# Tuning an antibody against an Aphanomyces chromo domain protein

Target: MLKVKSIAGHKFVPDVKDFMLEVLWEGSEDIESSWEPLQKLRHECPAVVKNYVEGVKKASEGDALRKAMKQGSAKN

Starting antibody Fv: VH: QVQLQQPGAELVKPGASVRLSCKASGYTFTKYGHYWVRQRPGQGLQSIGGILPRYDKINFNERFKTKATLTVDKSSSIAYLQLNSLTSEDSAVYYCTRLDISFSSQGFQYWGQGTLVTVSA VL: DIQMTQTTSSLSASLGDRVTISCRASQDVSNYVNWYQQKPDGTVKLLIYYANKLHSGVSSRFSGSGSGTDYSLTIKNLEQEDIATYFCQQYRDSSRTFGGGTKLEIK

Modelled complex:
């Protein structure tokens, strides 16, 4: 099973009702990136997600991502 | 190379149901959203809803929640719109369209030719 | 569902003119607005996404602007091929509601 190498970007996707993260996959140079829901990745790959969010240059975007992670947890 | 193929027309009686098909080709079906848009004669575009197979999401415009059922056949790359309890107000062209949620845009870029549904006694 | 209103249902202009088509949302849509062109033969083309970003392959004669609840599409140097109906669409939520459309005619 492919492992996450890194996260290349994010955007909010209303049709998924979540932020989507662009995932670059480890172990194959020819595998296309894919867009995965934040709520899925924060449970599967918490360290990679945390590292990406901490590196987001625009503070307002980083705050929105952190808020979405808290709200996803609170909705349970 | 991206193609969304729809039958040209359907004639149905009031009170009946119809299932419209949209055959996708030239791309990986499950990677994209498959959405439906209605246009009555001389009227504007109305978003019905769509399916994002990769994420198990089904979205509806509130107006169509009880009128329509959305399904897909992943193995055949076909999206379906079923319309129930048809009345003359459902007579319209029904377009299928593809949603790309990639970073470039979140708009309806590719459209089928549309199916003209005529509801008459 | 979020409502999108295009109060001008049709407008007429001359070749070479600059026109602006307005669209108002029933609530803040945070620039999640697309603009589409529907030609008389029924074909639909995405022009603008995220309120002001030009979709790939679209003429720079088209531009979008606005924020909050008020959005506009501007077409400069009108050409015969611009005869069409123009629709805004919100995607702030998944209902993806269209405006009623603005039909552009060229004299």

The target is a chromo domain-containing protein from Aphanomyces, possibly just one domain of it. All structures and binding effects here are computed and have not been tested experimentally. HC and LC mark the antibody's heavy and light chains, each numbered sequentially.

The starting site centers on the target's strand and loop from K11 to V16. Target D15 is surrounded by HC Y35, L52, N59 and L99 and forms a salt bridge with LC R96. Nearby, HC Y55 lies against target V16, M20 and P37, and HC K31 pairs with target E32. Each step alters the working design, the best one so far.

## Step 1

LC Y32 in CDR-L1 rests against target F12, while LC K53 in CDR-L2 has no lasting contact. Is predicted binding preserved, improved, or reduced following LC Y32->H and LC K53->N?

Result: Improved, and this becomes the working design. Neither new residue holds a contact, but others shift. HC N59 gains a hydrogen bond to target K17 and LC S94 meets target D15, while HC S102 and Q106 lose hydrogen bonds to target K11 and F12. The benefit may come from this resettling, and neither change can be credited alone.

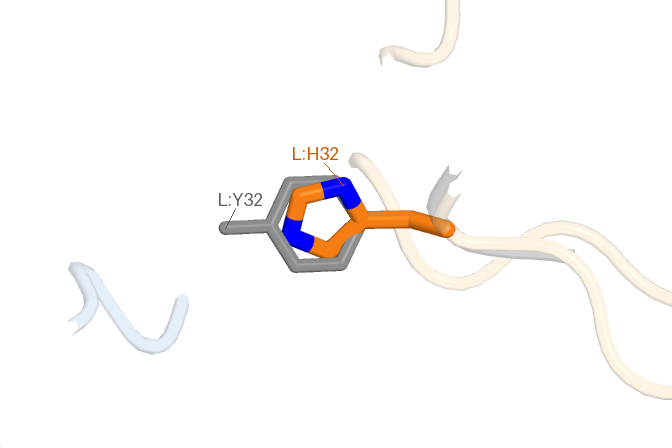
LC Y32->H, with the old side chain gray and the new one orange; target residues, blue in these close-ups, are too distant to appear. Only one of the repeated predictions is pictured each time, with dashes for its possible hydrogen bonds; a bond that most other predictions lack is treated as absent in the text.

## Step 2

In CDR-H3, HC S102 now hydrogen-bonds to the backbone of target W35, and HC S104 grazes target K11 and W35. Should we expect HC S102->P and HC S104->K to boost binding?

Result: No, expect a decline, so both changes are dropped. The proline packs against target M20 and W35 and makes a backbone hydrogen bond to target K11. The lysine finds no partner, and HC I101 loses target M20. Proline has neither serine's hydroxyl nor its backbone NH, so the lost hydrogen bonds to W35 may outweigh the new packing.

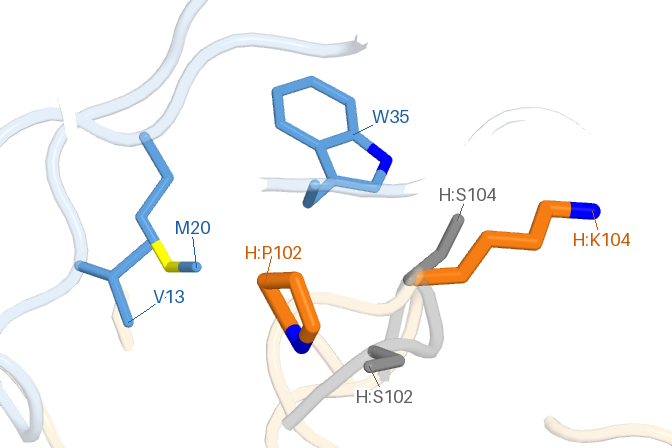
HC S102->P and HC S104->K beside target V13, M20 and W35.

## Step 3

HC Y55 in CDR-H2 packs against target V16 and P37, and LC R96 in CDR-L3 pairs with target D15. Does predicted binding survive HC Y55->D and LC R96->Y intact?

Result: No, it weakens sharply, and the pair is discarded. The variant has no reliable modeled position on the target. Aspartate brings charge to a nonpolar patch and tyrosine cannot form the salt bridge, so either could be responsible.

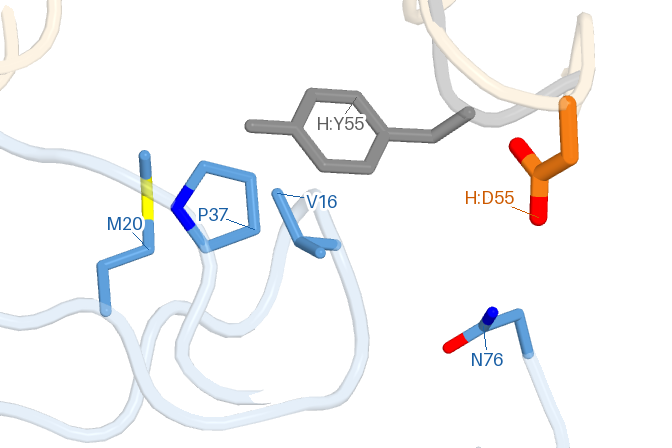
HC Y55->D overlaid near target V16, M20 and P37.

## Step 4

HC I101 in CDR-H3 sits against target V13, V16 and M20, while LC R92 in CDR-L3 only brushes target P14. If HC I101->V and LC R92->V went into the binder, would the modeled complex be more or less stable?

Result: Much less stable, so the working design stands. No convincing arrangement emerges. Valine is one carbon shorter than isoleucine and may underfill the hydrophobic patch, though the LC change could also contribute.

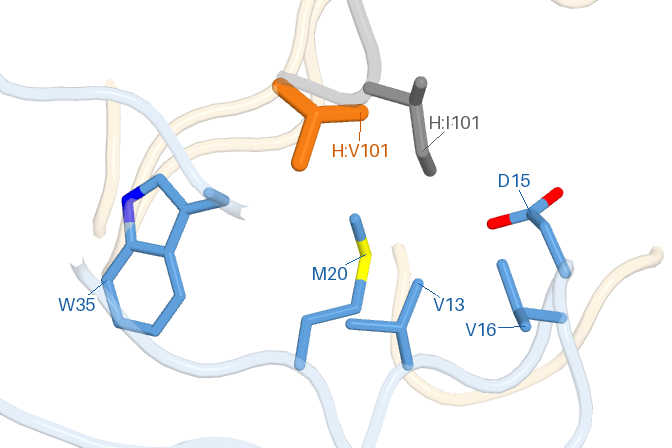
HC I101->V overlaid near target V13, V16 and M20.

## Step 5

HC R54 in CDR-H2 forms a salt bridge with target E36 and touches target P37, but also lies near the positive target K40. HC S104 skims target K11 and W35. Do HC R54->N and HC S104->T preserve, improve, or reduce predicted binding?

Result: They reduce it and are not kept. Asparagine makes no steady contact, and threonine stays as peripheral as serine. HC N59 also loses target K17, which now sits near the like-charged HC K57. The salt bridge is probably worth more than relief from repulsion by K40.

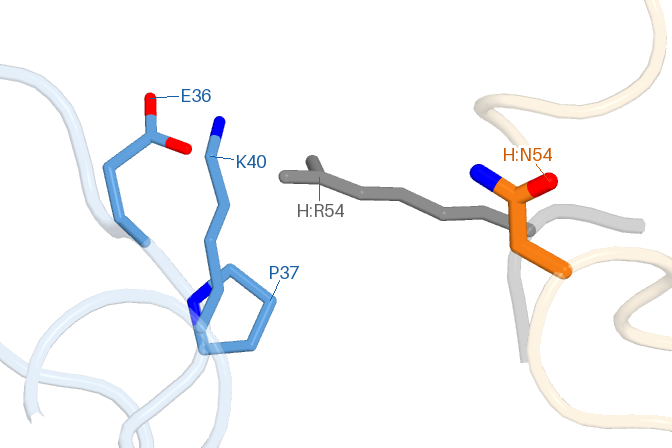
HC R54->N with target E36, P37 and K40.

## Step 6

HC N59 in CDR-H2 packs against target D15 and hydrogen-bonds to its backbone and to target K17. LC R96 neutralizes the same aspartate. Is a boost in binding likely from HC N59->K and LC R96->H?

Result: No, expect a steep decline. The variant cannot be placed with confidence and is set aside. Lysine cannot accept a hydrogen bond from target K17 and may repel it, while the shorter, mostly neutral histidine is probably a poor partner for target D15.

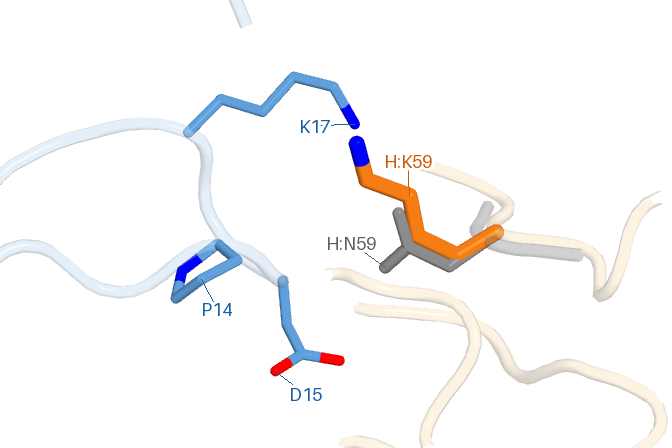
HC N59->K overlaid near target P14, D15 and K17.

## Step 7

LC R92 makes only glancing contact with target P14. Does predicted binding come through LC R92->F intact?

Result: Yes, and it improves, so the change is carried forward. Phenylalanine also just grazes P14, while HC S102 regains its backbone hydrogen bond to target K11. Removing an unpaired charge may help the loops settle, but the local contacts do not explain the gain.

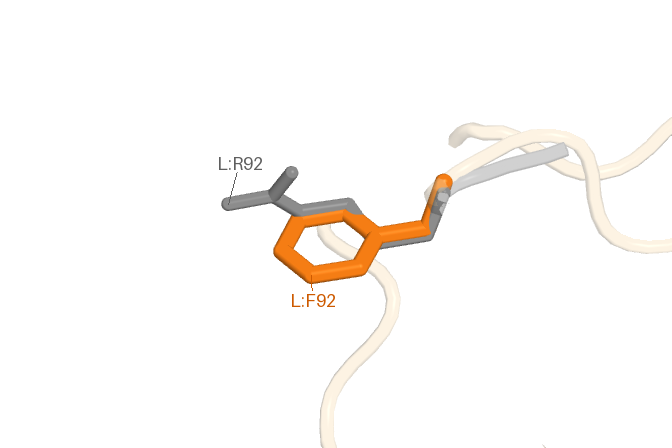
LC R92->F, with no target residue near enough to draw.

## Step 8

LC F92 sits at the interface's edge, brushing target P14. Would LC F92->Y make the modeled complex more or less stable?

Result: Less stable, so phenylalanine stays. Tyrosine packs against target N76, the chain's last residue, and makes a backbone hydrogen bond to it. Contacts with a potentially mobile chain end may be worth little, though the cause of the decline is unclear.

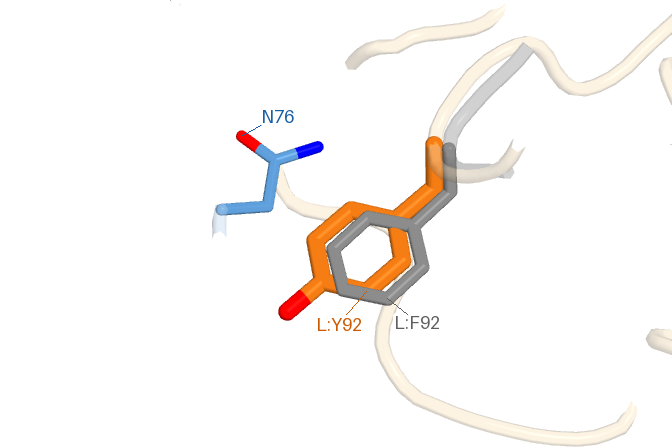
LC F92->Y next to target N76.

## Step 9

HC K31 in CDR-H1 forms a salt bridge with target E32, and HC K57 in CDR-H2 lies against target V16. Is predicted binding preserved, improved, or reduced following HC K31->R and HC K57->I?

Result: Improved, and both changes enter the working design. Arginine keeps the salt bridge and adds a hydrogen bond to the backbone of target S33. Isoleucine packs on target V16, which HC Y55 releases, and HC R54 gains a hydrogen bond to target S34. Arginine's extra donors and an uncharged neighbor for valine are both plausible reasons.

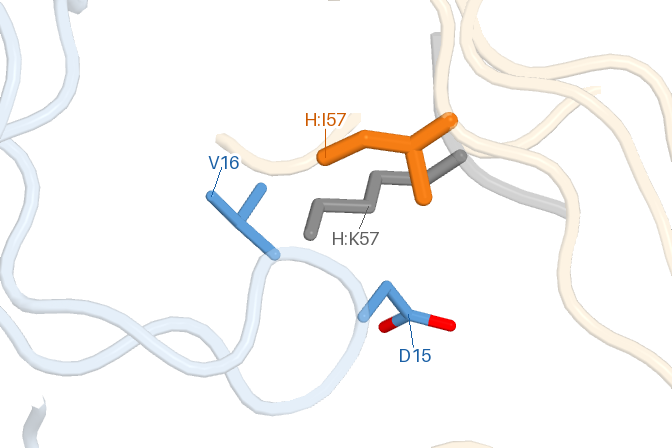
HC K57->I with target D15 and V16.

## Step 10

HC I101 now packs against target V13 and makes a backbone hydrogen bond to target K11. LC S94 in CDR-L3 touches target D15. Should we expect HC I101->K and LC S94->T to strengthen binding?

Result: No, expect a large drop, and neither is retained. Lysine merely skims target E32 and W35, and threonine skims target P14 and D15. HC F103 moves onto target V13 and W35, but HC N59, L99 and S102 lose contacts with target K17, D15 and K11, respectively. A charge at this hydrophobic position probably displaces CDR-H3.

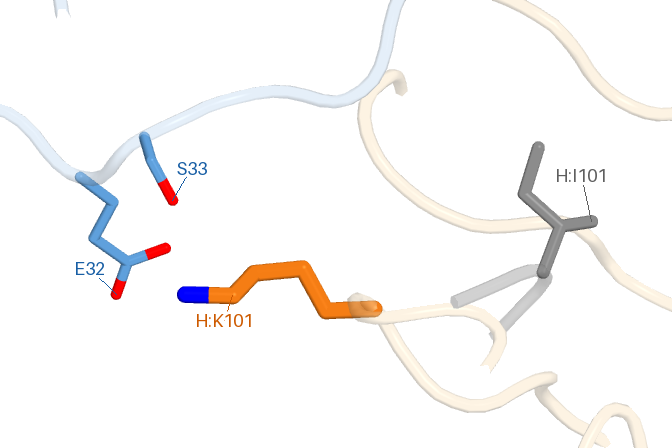
HC I101->K near target E32 and S33.

## Step 11

HC N59 hydrogen-bonds to target K17 and the backbone of target D15. LC F92 by now has its own packing and backbone hydrogen bond with target N76. Does predicted binding survive HC N59->Y and LC F92->Y?

Result: No, it weakens greatly, leaving the working design unchanged. The model finds no dependable placement. Since LC Y92 alone still docks in step 8, the likelier culprit is the bulky ring replacing HC N59's compact amide.

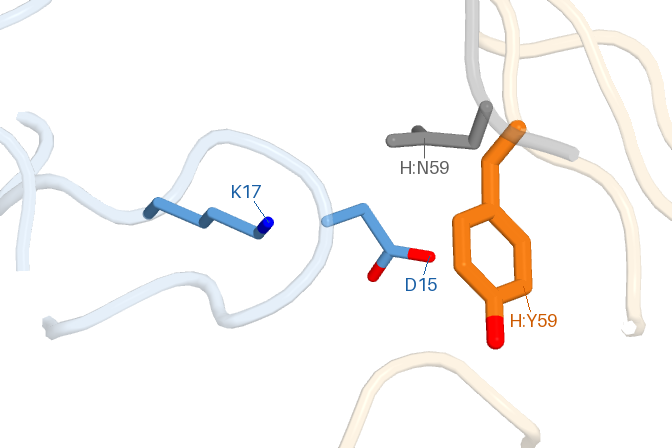
HC N59->Y with target D15 and K17.

## Step 12

In CDR-H3, HC F103 lightly touches target K11, and HC Q106 grazes target K11, F12 and P14. With HC F103->K and HC Q106->L, would the modeled complex be more or less stable?

Result: More stable, and this becomes the working design. Lysine still only brushes target K11, and leucine only target P14. The contacts do not account for the gain, which might reflect the loop's shape or the removal of an exposed aromatic ring.

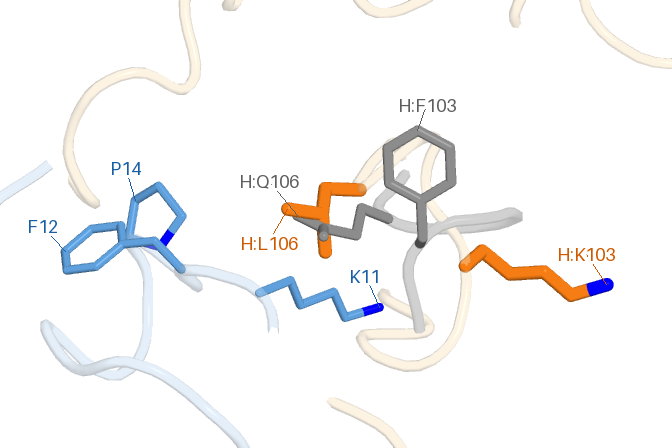
HC Q106->L and HC F103->K near target K11, F12 and P14.

## Step 13

HC R31 engages target E32 and the backbone of target S33, while LC F92 contacts target N76. Is predicted binding preserved, improved, or reduced following HC R31->K and LC F92->Y?

Result: Roughly preserved, so the working design stays. Lysine keeps the salt bridge but loses S33, and tyrosine reproduces phenylalanine's contacts. This suggests that the positive charge at HC 31 matters more than the extra hydrogen bond, and that step 8's penalty for tyrosine depends on context.

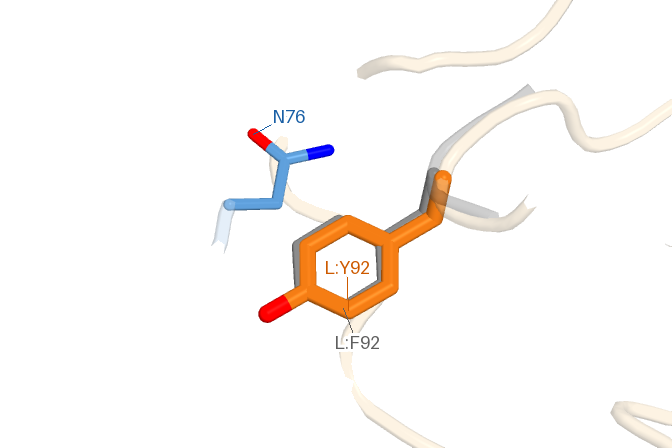
LC F92->Y beside target N76.

## Step 14

LC F92 packs against target N76 and makes a backbone hydrogen bond to it. Should we expect LC F92->Q to boost binding?

Result: No, expect a decline, so the change is dropped. Glutamine loses N76 and just brushes target P14, and HC Y55 loses its packing on target W35. A flexible polar side chain may support this edge less well than a ring.

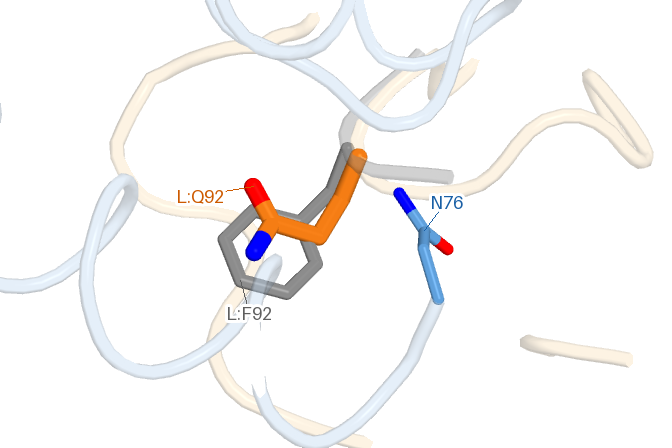
LC F92->Q near target N76.

## Step 15

HC Y55 packs against target M20, W35 and P37 and hydrogen-bonds to the W35 backbone. LC R96 still pairs with target D15. Does predicted binding remain intact after HC Y55->L and LC R96->D?

Result: No, it falls drastically, and the pair is discarded. No trustworthy complex is modeled. Leucine lacks tyrosine's flat ring and hydroxyl, and aspartate would face the negative D15. Either could do the damage.

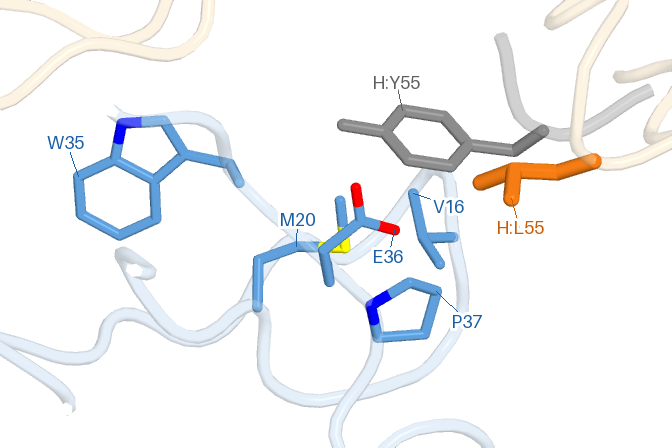
HC Y55->L overlaid near target M20, W35 and P37.

## What this target wants

The best design, from step 12, is: VH: QVQLQQPGAELVKPGASVRLSCKASGYTFTRYGHYWVRQRPGQGLQSIGGILPRYDIINFNERFKTKATLTVDKSSSIAYLQLNSLTSEDSAVYYCTRLDISKSSLGFQYWGQGTLVTVSA VL: DIQMTQTTSSLSASLGDRVTISCRASQDVSNHVNWYQQKPDGTVKLLIYYANNLHSGVSSRFSGSGSGTDYSLTIKNLEQEDIATYFCQQYFDSSRTFGGGTKLEIK

It carries HC K31->R, K57->I, F103->K and Q106->L, with LC Y32->H, K53->N and R92->F. It is predicted to bind far better than the start, with a confidently modeled interface.

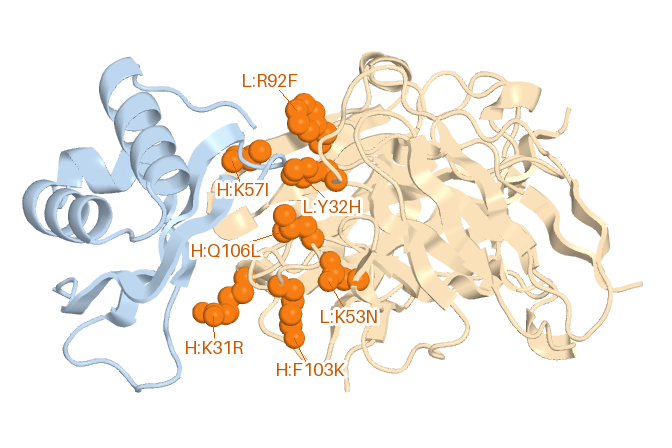
The final complex, with the target pale blue, the binder pale orange and the changed side chains as orange spheres.

The predictions favor enclosing target D15 with a positive LC R96, a hydrogen-bonding HC Y35 and nonpolar HC L52 and L99, alongside a compact HC N59 that also reaches target K17. They favor hydrophobic cover from HC I101 on target V13, HC I57 on target V16, and the aromatic HC Y55 on target M20, W35 and P37. Backbone hydrogen bonds from HC I101 and S102 hold target K11.

At the rim, they favor positive residues at HC 31 and 54, facing target E32 and E36, and phenylalanine at LC 92 over arginine or glutamine.

They argue against replacing LC R96 or HC Y55, enlarging HC N59, shortening or charging HC I101, and putting proline at HC 102. Each of these warnings comes from paired changes, so the individual blame remains an inference.